# Designing a nanobody against a DUF35 protein

The target, a DUF35 domain-containing protein from Pseudomonadota: MSNDQAPKDYRESLIHLEYQYTAGSATTTFLNQVKEGRLVGQACPKCQAVYVPPRGSCPRDGIATTIEVPLTDKGCIESFTVVHIPIPGNPIVPPYVCAMVRLDKANISFLHLIQGVEIDNIRIGMRIQAVWKPKEEWTHSLENIKWFAPIDEPDIDVSTLRFQAS

The starting binder, a 118-residue nanobody: QVQLQESGGGLVQPGGSLRLSCAASGSTSSIDVMGWYRQVPGKERELVATIARSGKIGFADSARGRFTISRGNAKNTVYLQMNNLKPEDTAVYYCWSLEAYGRAEDTWGQGTQVTVSS

This is the structural model for those sequences.
């Protein structure tokens, strides 16, 4: 049986809890805007890196991210994975695609679903835009976005993007 | 389709003031946020200030306290009042707009040069 799950799960839970505690205000501000259908990143005043979702501080400079940056819901696929094994609690039937989504003007990526394209046609650099749930279903959650789907724009070269998700 | 037209840039001495204007035309009913970015040659565009249709204002730290942003009522015009200008404020200033959610599209103006030098 798995000793891996107990130590790993415990440490991930501790890290998650500590991040929630230290980033609570930034997260709340962000999710209040998501409830209204807005994606608002936070930028570091020193390096101007734009974080979405924000964590309240810039991990590169160790200072607060004080600048709110309204963003479009367009971006690109920075990387992706085809999920073949069911994840407990996730009602989506495999196979499906999860991607690191880089929103335009953002300097980090976040994980979300990709739909509206055959799995074999998904490409790194593919241009995508959010598909939102109906407005009456919106909550304080990024699940207000059902998935990202391709748009009719040329692929971009992701190697040209300012620093990658870490 | 939204089009943005900037005006008001120019040459000014340190400590001086300029007022930039931006008028949106075309399909303007869906515009939620308007604002200003600036770009120094060789650097990426950086946010200066934004104002939402609700009146919510955002500023970059470099602009806070010296610049003010305002928006015409039902008009699709945004103004940036820049006071106590410094040489580091020299840049091309771009008007920017963001449409309301559902399909959040942005639009950029052509830019207006602001030069602060003695």
């Amino acid at each position: 049986m798995s000793n891996d799950q107990a130590p790993k799960d415990y440490r991930e839970s501790l890290i998650h809890l500590e991040y929630q505690y230290t980033a609570g205000s930034a997260t709340t501000t962000f999710l209040n805007q998501v409830k209204e259908g807005r994606l608002v990143g936070q930028a570091c005043p020193k390096c101007q890196a734009v974080y979405v979702p924000p964590r309240g501080s810039c991990p590169r400079d160790g200072i607060a991210t004080t600048i709110e940056v309204p963003l479009t819901d367009k971006g690109c696929i920075e990387s992706f994975t085809v999920v073949h094994i069911p994840i407990p609690g996730n009602p989506i039937v495999p196979p499906y695609v999860c991607a690191m989504v880089r929103l335009d003007k953002a300097n980090i990526s976040f994980l979300h679903l990709i739909q509206g394209v055959e799995i074999d046609n998904i490409r790194i650099g593919m241009r995508i835009q959010a598909v939102w749930k109906p407005k009456e279903e919106w909550t304080h959650s990024l699940e207000n976005i059902k998935w990202f789907a391709p748009i009719d724009e040329p692929d971009i070269d992701v190697s040209t993007l300012r620093f990658q998700a870490s | 389709q939204v089009q943005l037209q900037e005006s008001g840039g120019g040459l000014v001495q340190p400590g001086g003031s300029l007022r930039l204007s931006c008028a949106a035309s075309g399909s303007t009913s869906s515009i939620d946020v308007m604002g200003w970015y600036r770009q120094v040659p060789g650097k990426e565009r950086e946010l200066v200030a934004t104002i939402a249709r609700s009146g919510k204002i955002g500023f970059a730290d470099s602009a806070r306290g010296r610049f003010t942003i305002s928006r015409g009522n039902a008009k699709n015009t945004v103004y940036l009042q820049m006071n106590n200008l410094k040489p580091e404020d020299t840049a091309v200033y771009y008007c920017w707009s963001l449409e309301a959610y559902g399909r959040a599209e942005d639009t950029w103006g052509q830019g207006t040069q602001v030069t602060v030098s003695s």

The site spans strands and loops of the target. It centres on P70, L71 and T72, with the charged R38, E68, D73, K74 and K105 around them. The starting binder engages it mainly through CDR3, helped by CDR1, CDR2 and the framework.

All structures and binding effects here are computed, and none is measured. Numbering runs sequentially along each chain and follows no antibody scheme. Mutations are always in the binder, and each variant is built on and compared with the incumbent, the best design so far.

## 1. D32Y/W96Y/R103E

With D32Y/W96Y/R103E, predicted affinity is far lower. In the starting binder, D32 of CDR1 forms a salt bridge with target R38. In CDR3, W96 rests on target P70 and R103 only grazes the surface. The variant has no reliable pose, so its contacts are unknown, though tyrosine cannot supply the charge that paired with R38.

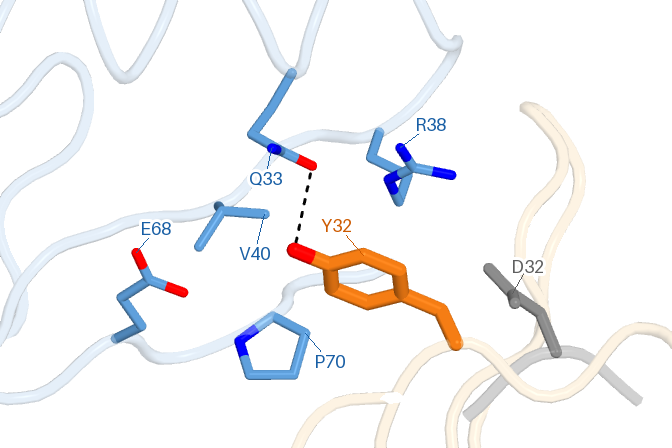
Binder mutation D32Y near target R38, E68 and P70, with the old side chain gray, the new one orange and target residues blue. Dashes in these pictures mark polar contacts in a single prediction; the text counts only contacts that most of the models share.

## 2. F59N/D106V

The modelled interface deteriorates sharply with F59N/D106V, leaving no dependable pose. Binder F59, in CDR2, only brushes target I67, whereas D106, in CDR3, lies against target T72 and pairs with target K105. Valine's lack of charge is a plausible cause, though F59N may contribute.

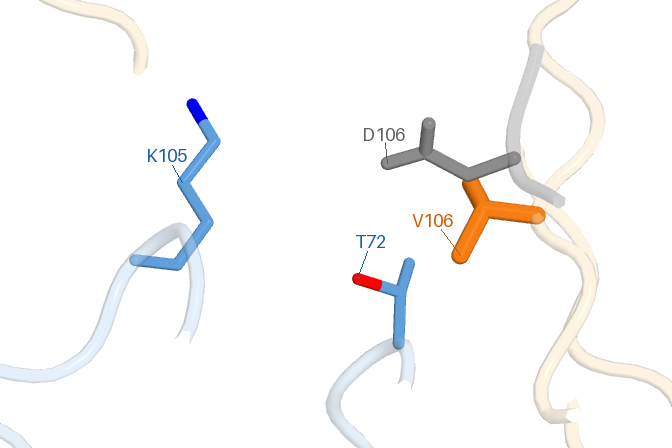
Binder mutation D106V with target T72 and K105.

## 3. L98Q/D106S

L98Q/D106S decreases predicted affinity greatly, and the binder cannot be placed with confidence. L98 of CDR3 normally covers target P70, L71 and T72. Glutamine brings a polar amide to this largely nonpolar contact, while serine removes the charge facing target K105. Either could be costly.

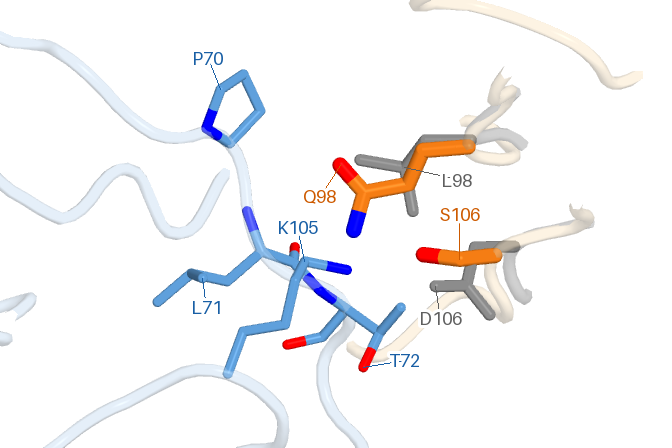
L98Q/D106S laid onto the earlier design's pose, with target P70, L71, T72 and K105.

## 4. I57A/A104N

The modelled interface improves greatly with I57A/A104N. Binder A104, in CDR3, simply rested on target D73. Asparagine packs against target T72 and D73 and hydrogen-bonds to the backbone of target G37, and the residue also forms backbone hydrogen bonds with D73. Elsewhere, framework E44 loses its salt bridge to target R162.

Position 57, in CDR2, has no steady contact before or after, so N104 is the likelier source of the gain. Both mutations enter the incumbent.

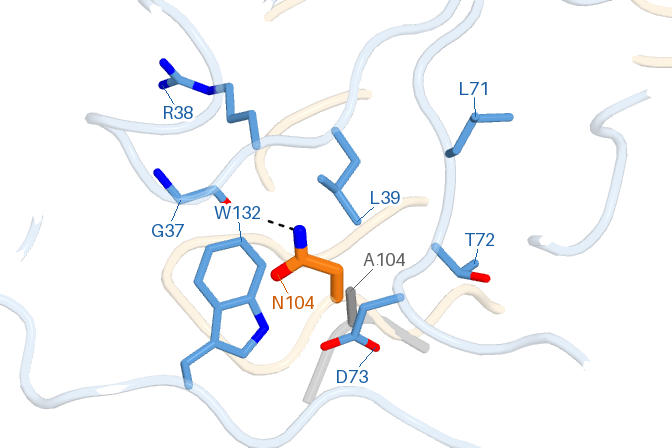
Binder mutation A104N among target G37, T72, D73 and W132.

## 5. L98I/N104T

Predicted affinity is lower for L98I/N104T. Binder I98 retains target P70 and L71 but loses T72, and T104 makes only glancing contacts in place of asparagine's hydrogen bonds. Both new side chains branch close to the backbone, which may limit their reach. New contacts from framework L47 and D61 apparently do not compensate.

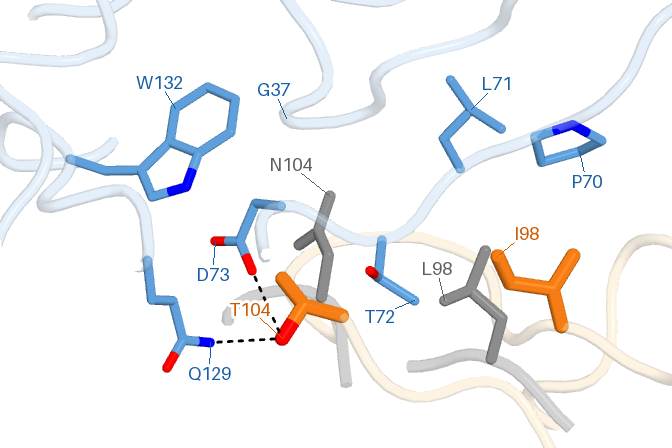
Binder mutations L98I/N104T near target G37, P70, L71, T72 and D73.

## 6. D32A/N104H

D32A/N104H brings a large decrease in predicted affinity, with no trustworthy pose. Alanine removes the charge facing target R38, and the histidine ring may be too bulky for the space asparagine occupies beside target G37 and D73.

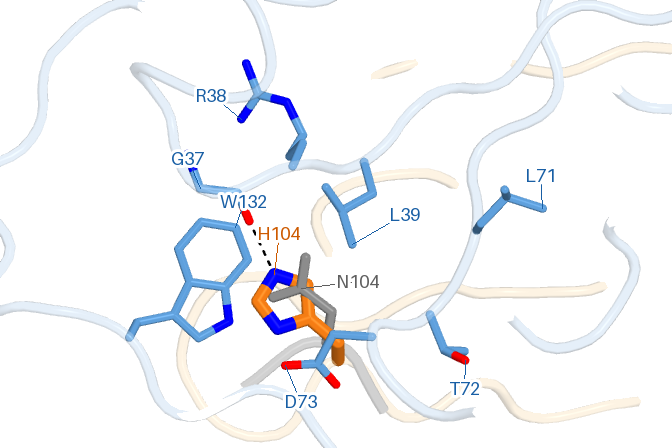
Binder mutation N104H with target G37, T72, D73 and W132.

## 7. E105S/D106W

With E105S/D106W, the modelled interface deteriorates severely. In the incumbent's CDR3, E105 pairs with target K74 and hydrogen-bonds to target Q129, while D106 pairs with target K105. The variant has no settled pose, plausibly because two neighbouring lysines lose their acidic partners at once.

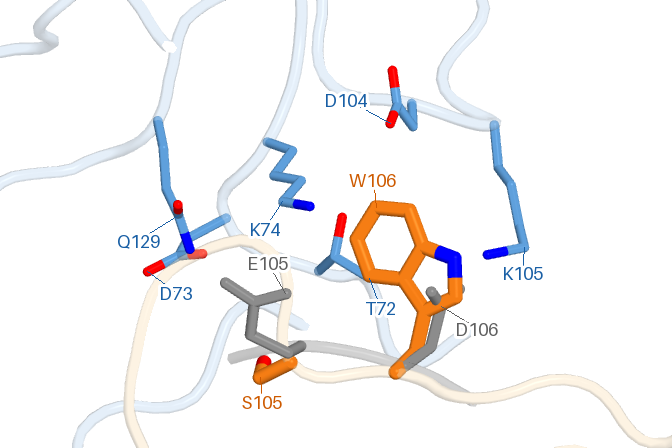
E105S/D106W laid onto the earlier design's pose, with target T72, K74, K105 and Q129.

## 8. Y101E/R103N/D106E

Predicted affinity increases with Y101E/R103N/D106E, all in CDR3. Binder Y101 hydrogen-bonded to target G37 and R38, whereas glutamate forms a salt bridge with target K135. Position 103 remains marginal, and N104 loses a backbone hydrogen bond to target D73.

Unlike the earlier substitutions at 106, glutamate keeps the negative charge, and it preserves the contacts with target T72 and K105. All three mutations are carried forward, their contributions unresolved.

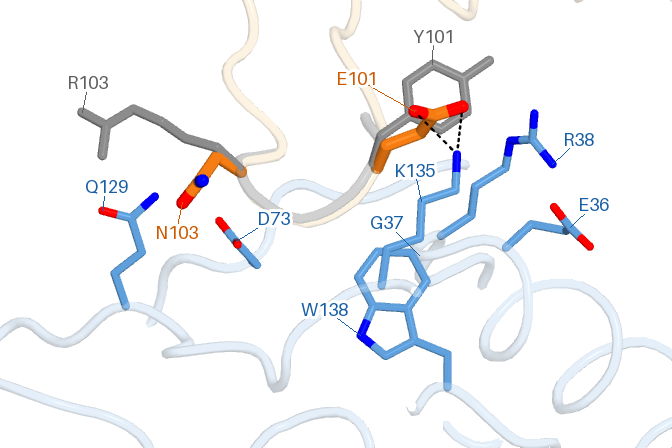
Binder mutations Y101E/R103N near target G37, R38, D73 and K135.

## 9. E101L/G102A

For E101L/G102A, predicted affinity decreases. Binder L101 still touches target K135 but cannot form a salt bridge. G102 made backbone hydrogen bonds to target G37 and W132, while alanine packs on target W132 and W138 instead. Binder V33 also leaves target P70. The new packing seems not to repay these losses.

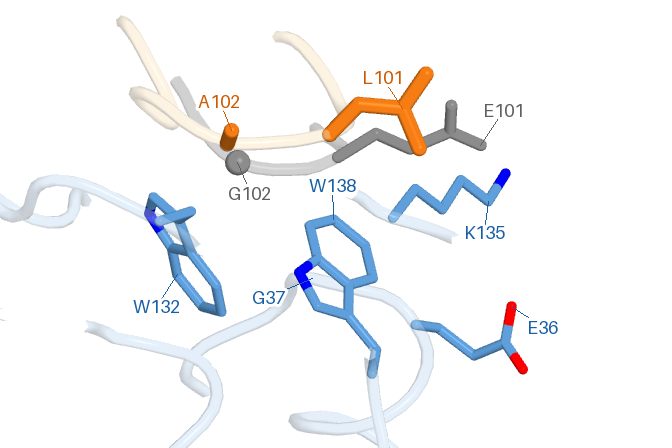
Binder mutations E101L/G102A with target G37, W132, K135 and W138.

## 10. D32L/N103I

Predicted affinity is much lower with D32L/N103I, and no credible pose emerges. Binder N103 hardly meets the target, whereas D32 both packs and pairs with target R38. Replacing that acid with a hydrocarbon side chain is the more likely cause.

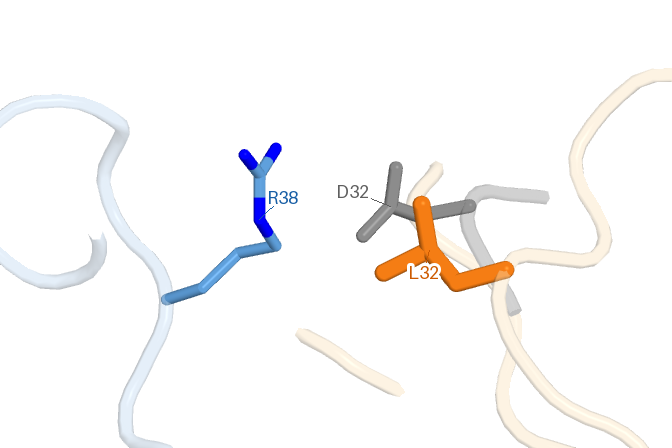
Binder mutation D32L beside target R38.

## 11. D32R/G102R

D32R/G102R makes the modelled interface deteriorate drastically, and the binder's position becomes uncertain. Arginine at 32 would set a positive charge against target R38. At 102, it adds a long side chain where glycine's backbone approached target G37 and W132. Repulsion and crowding are both possible.

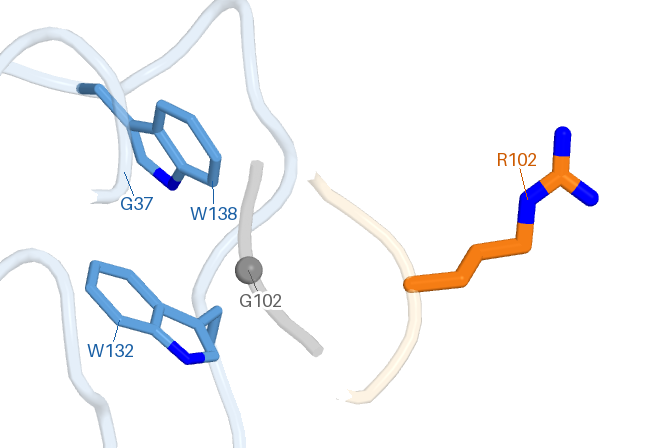
G102R laid onto the earlier design's pose, with target G37, W132 and W138.

## 12. E101H/G102P

Predicted affinity is higher with E101H/G102P. Binder H101 gives up the salt bridge to target K135 and packs against target W132 and W138, a suitable setting for an aromatic ring. P102 loses glycine's hydrogen bonds and has no steady contact, but proline may stiffen CDR3 in a useful shape.

Elsewhere, binder L47, T50 and D61 gain contacts with target V69, P70 and T66, respectively, while binder K56 loses its salt bridge to target E68. This variant becomes the incumbent, so the interactions lost here and in variant 9 are evidently not indispensable.

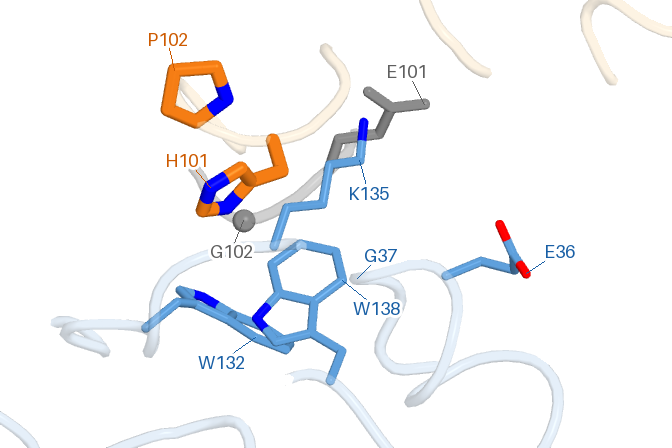
Binder mutations E101H/G102P near target G37, W132, K135 and W138.

## 13. D32Y/V33A

The modelled interface deteriorates with D32Y/V33A. In CDR1, Y32 packs on target R38 and P70, and A33 settles against P70, which valine only skimmed. The salt bridge is gone, and contacts at binder L47, T50 and D61 shift or disappear. Packing against the arginine appears a poor substitute for pairing with its charge.

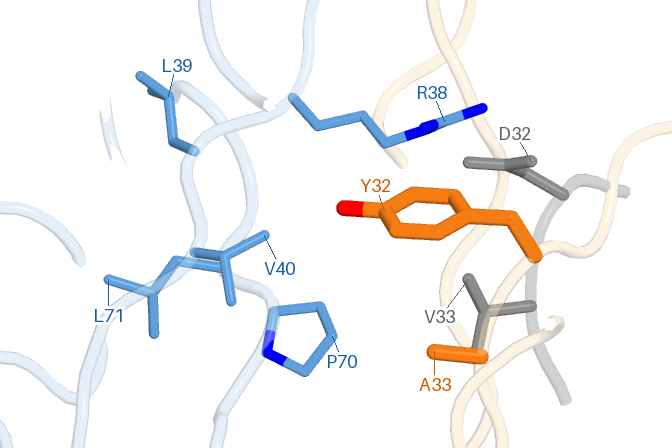
Binder mutations D32Y/V33A with target R38, V40 and P70.

## 14. W96F/L98I/N104S

W96F/L98I/N104S gives lower predicted affinity. Binder F96, smaller than tryptophan, no longer holds target P70, and E106 loses target T72. This time I98 keeps all of leucine's contacts. S104 stops packing on target D73 but hydrogen-bonds to it and to target Q129. Lost packing may explain the result, and hydrogen bonds at 104 do not by themselves ensure a gain.

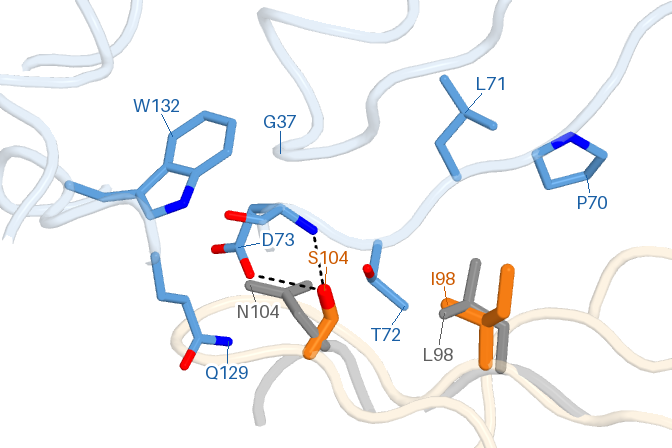
Binder mutations L98I/N104S near target P70, L71, T72, D73 and Q129.

## 15. D32N/N104G

With D32N/N104G, predicted affinity decreases steeply. Binder N32 still lies against target R38 but forms no salt bridge. Because asparagine resembles aspartate in shape, this points to the value of the charge. However, G104 also loses the hydrogen bond and packing with target D73, and binder H101 shifts from target W138 toward G37, T72 and D73, so the cost may be shared.

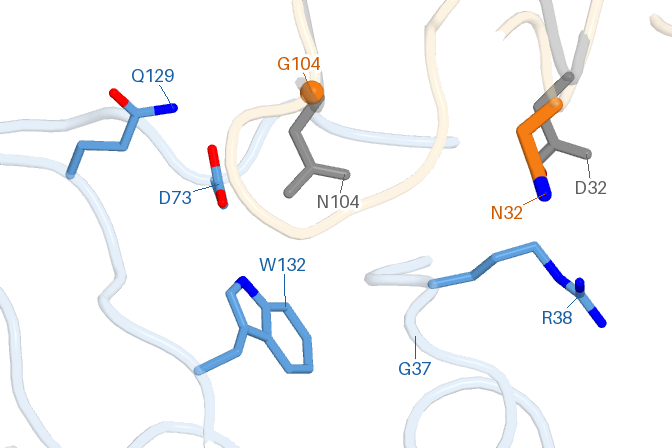
Binder mutations D32N/N104G with target G37, R38 and D73.

## The resulting design

The best design is variant 12, which carries I57A/Y101H/G102P/R103N/A104N/D106E relative to the start. Its predicted affinity is far higher than the starting binder's, and its interface is modelled with confidence.

Its sequence: QVQLQESGGGLVQPGGSLRLSCAASGSTSSIDVMGWYRQVPGKERELVATIARSGKAGFADSARGRFTISRGNAKNTVYLQMNNLKPEDTAVYYCWSLEAHPNNEETWGQGTQVTVSS

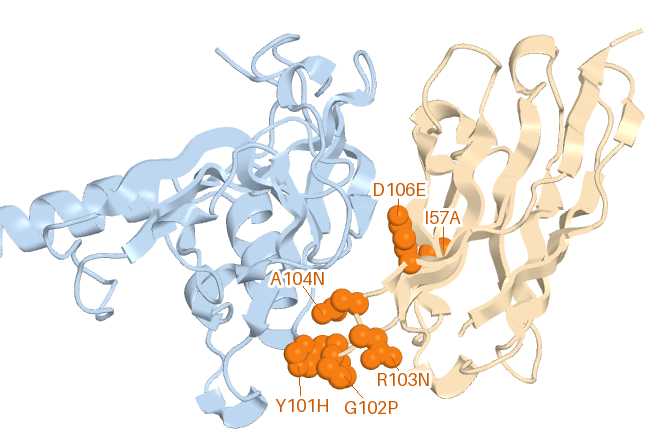
The final complex, with the target pale blue, the binder pale orange and side chains that differ from the start as orange spheres.

## What this target wants

Every variant combines mutations, so preferences at single positions are inferences. The predictions favor a nonpolar centre, with binder W96 on target P70 and binder L98 across P70, L71 and T72. Around it they favor acids facing positive charges: binder D32 for target R38, binder E105 for target K74, and aspartate or glutamate at binder 106 for target K105.

In CDR3 they also favor asparagine at 104, which both packs and hydrogen-bonds with target D73, and histidine at 101 against target W132 and W138, paired with proline at 102. Framework Y37 and W108 add packing on target K105.

The predictions argue against neutralising or reversing the three acids, shrinking W96, or replacing L98 or N104. Above all, they favor keeping the salt bridges at binder 32 and 106, since every variant that removes either charge fares worse.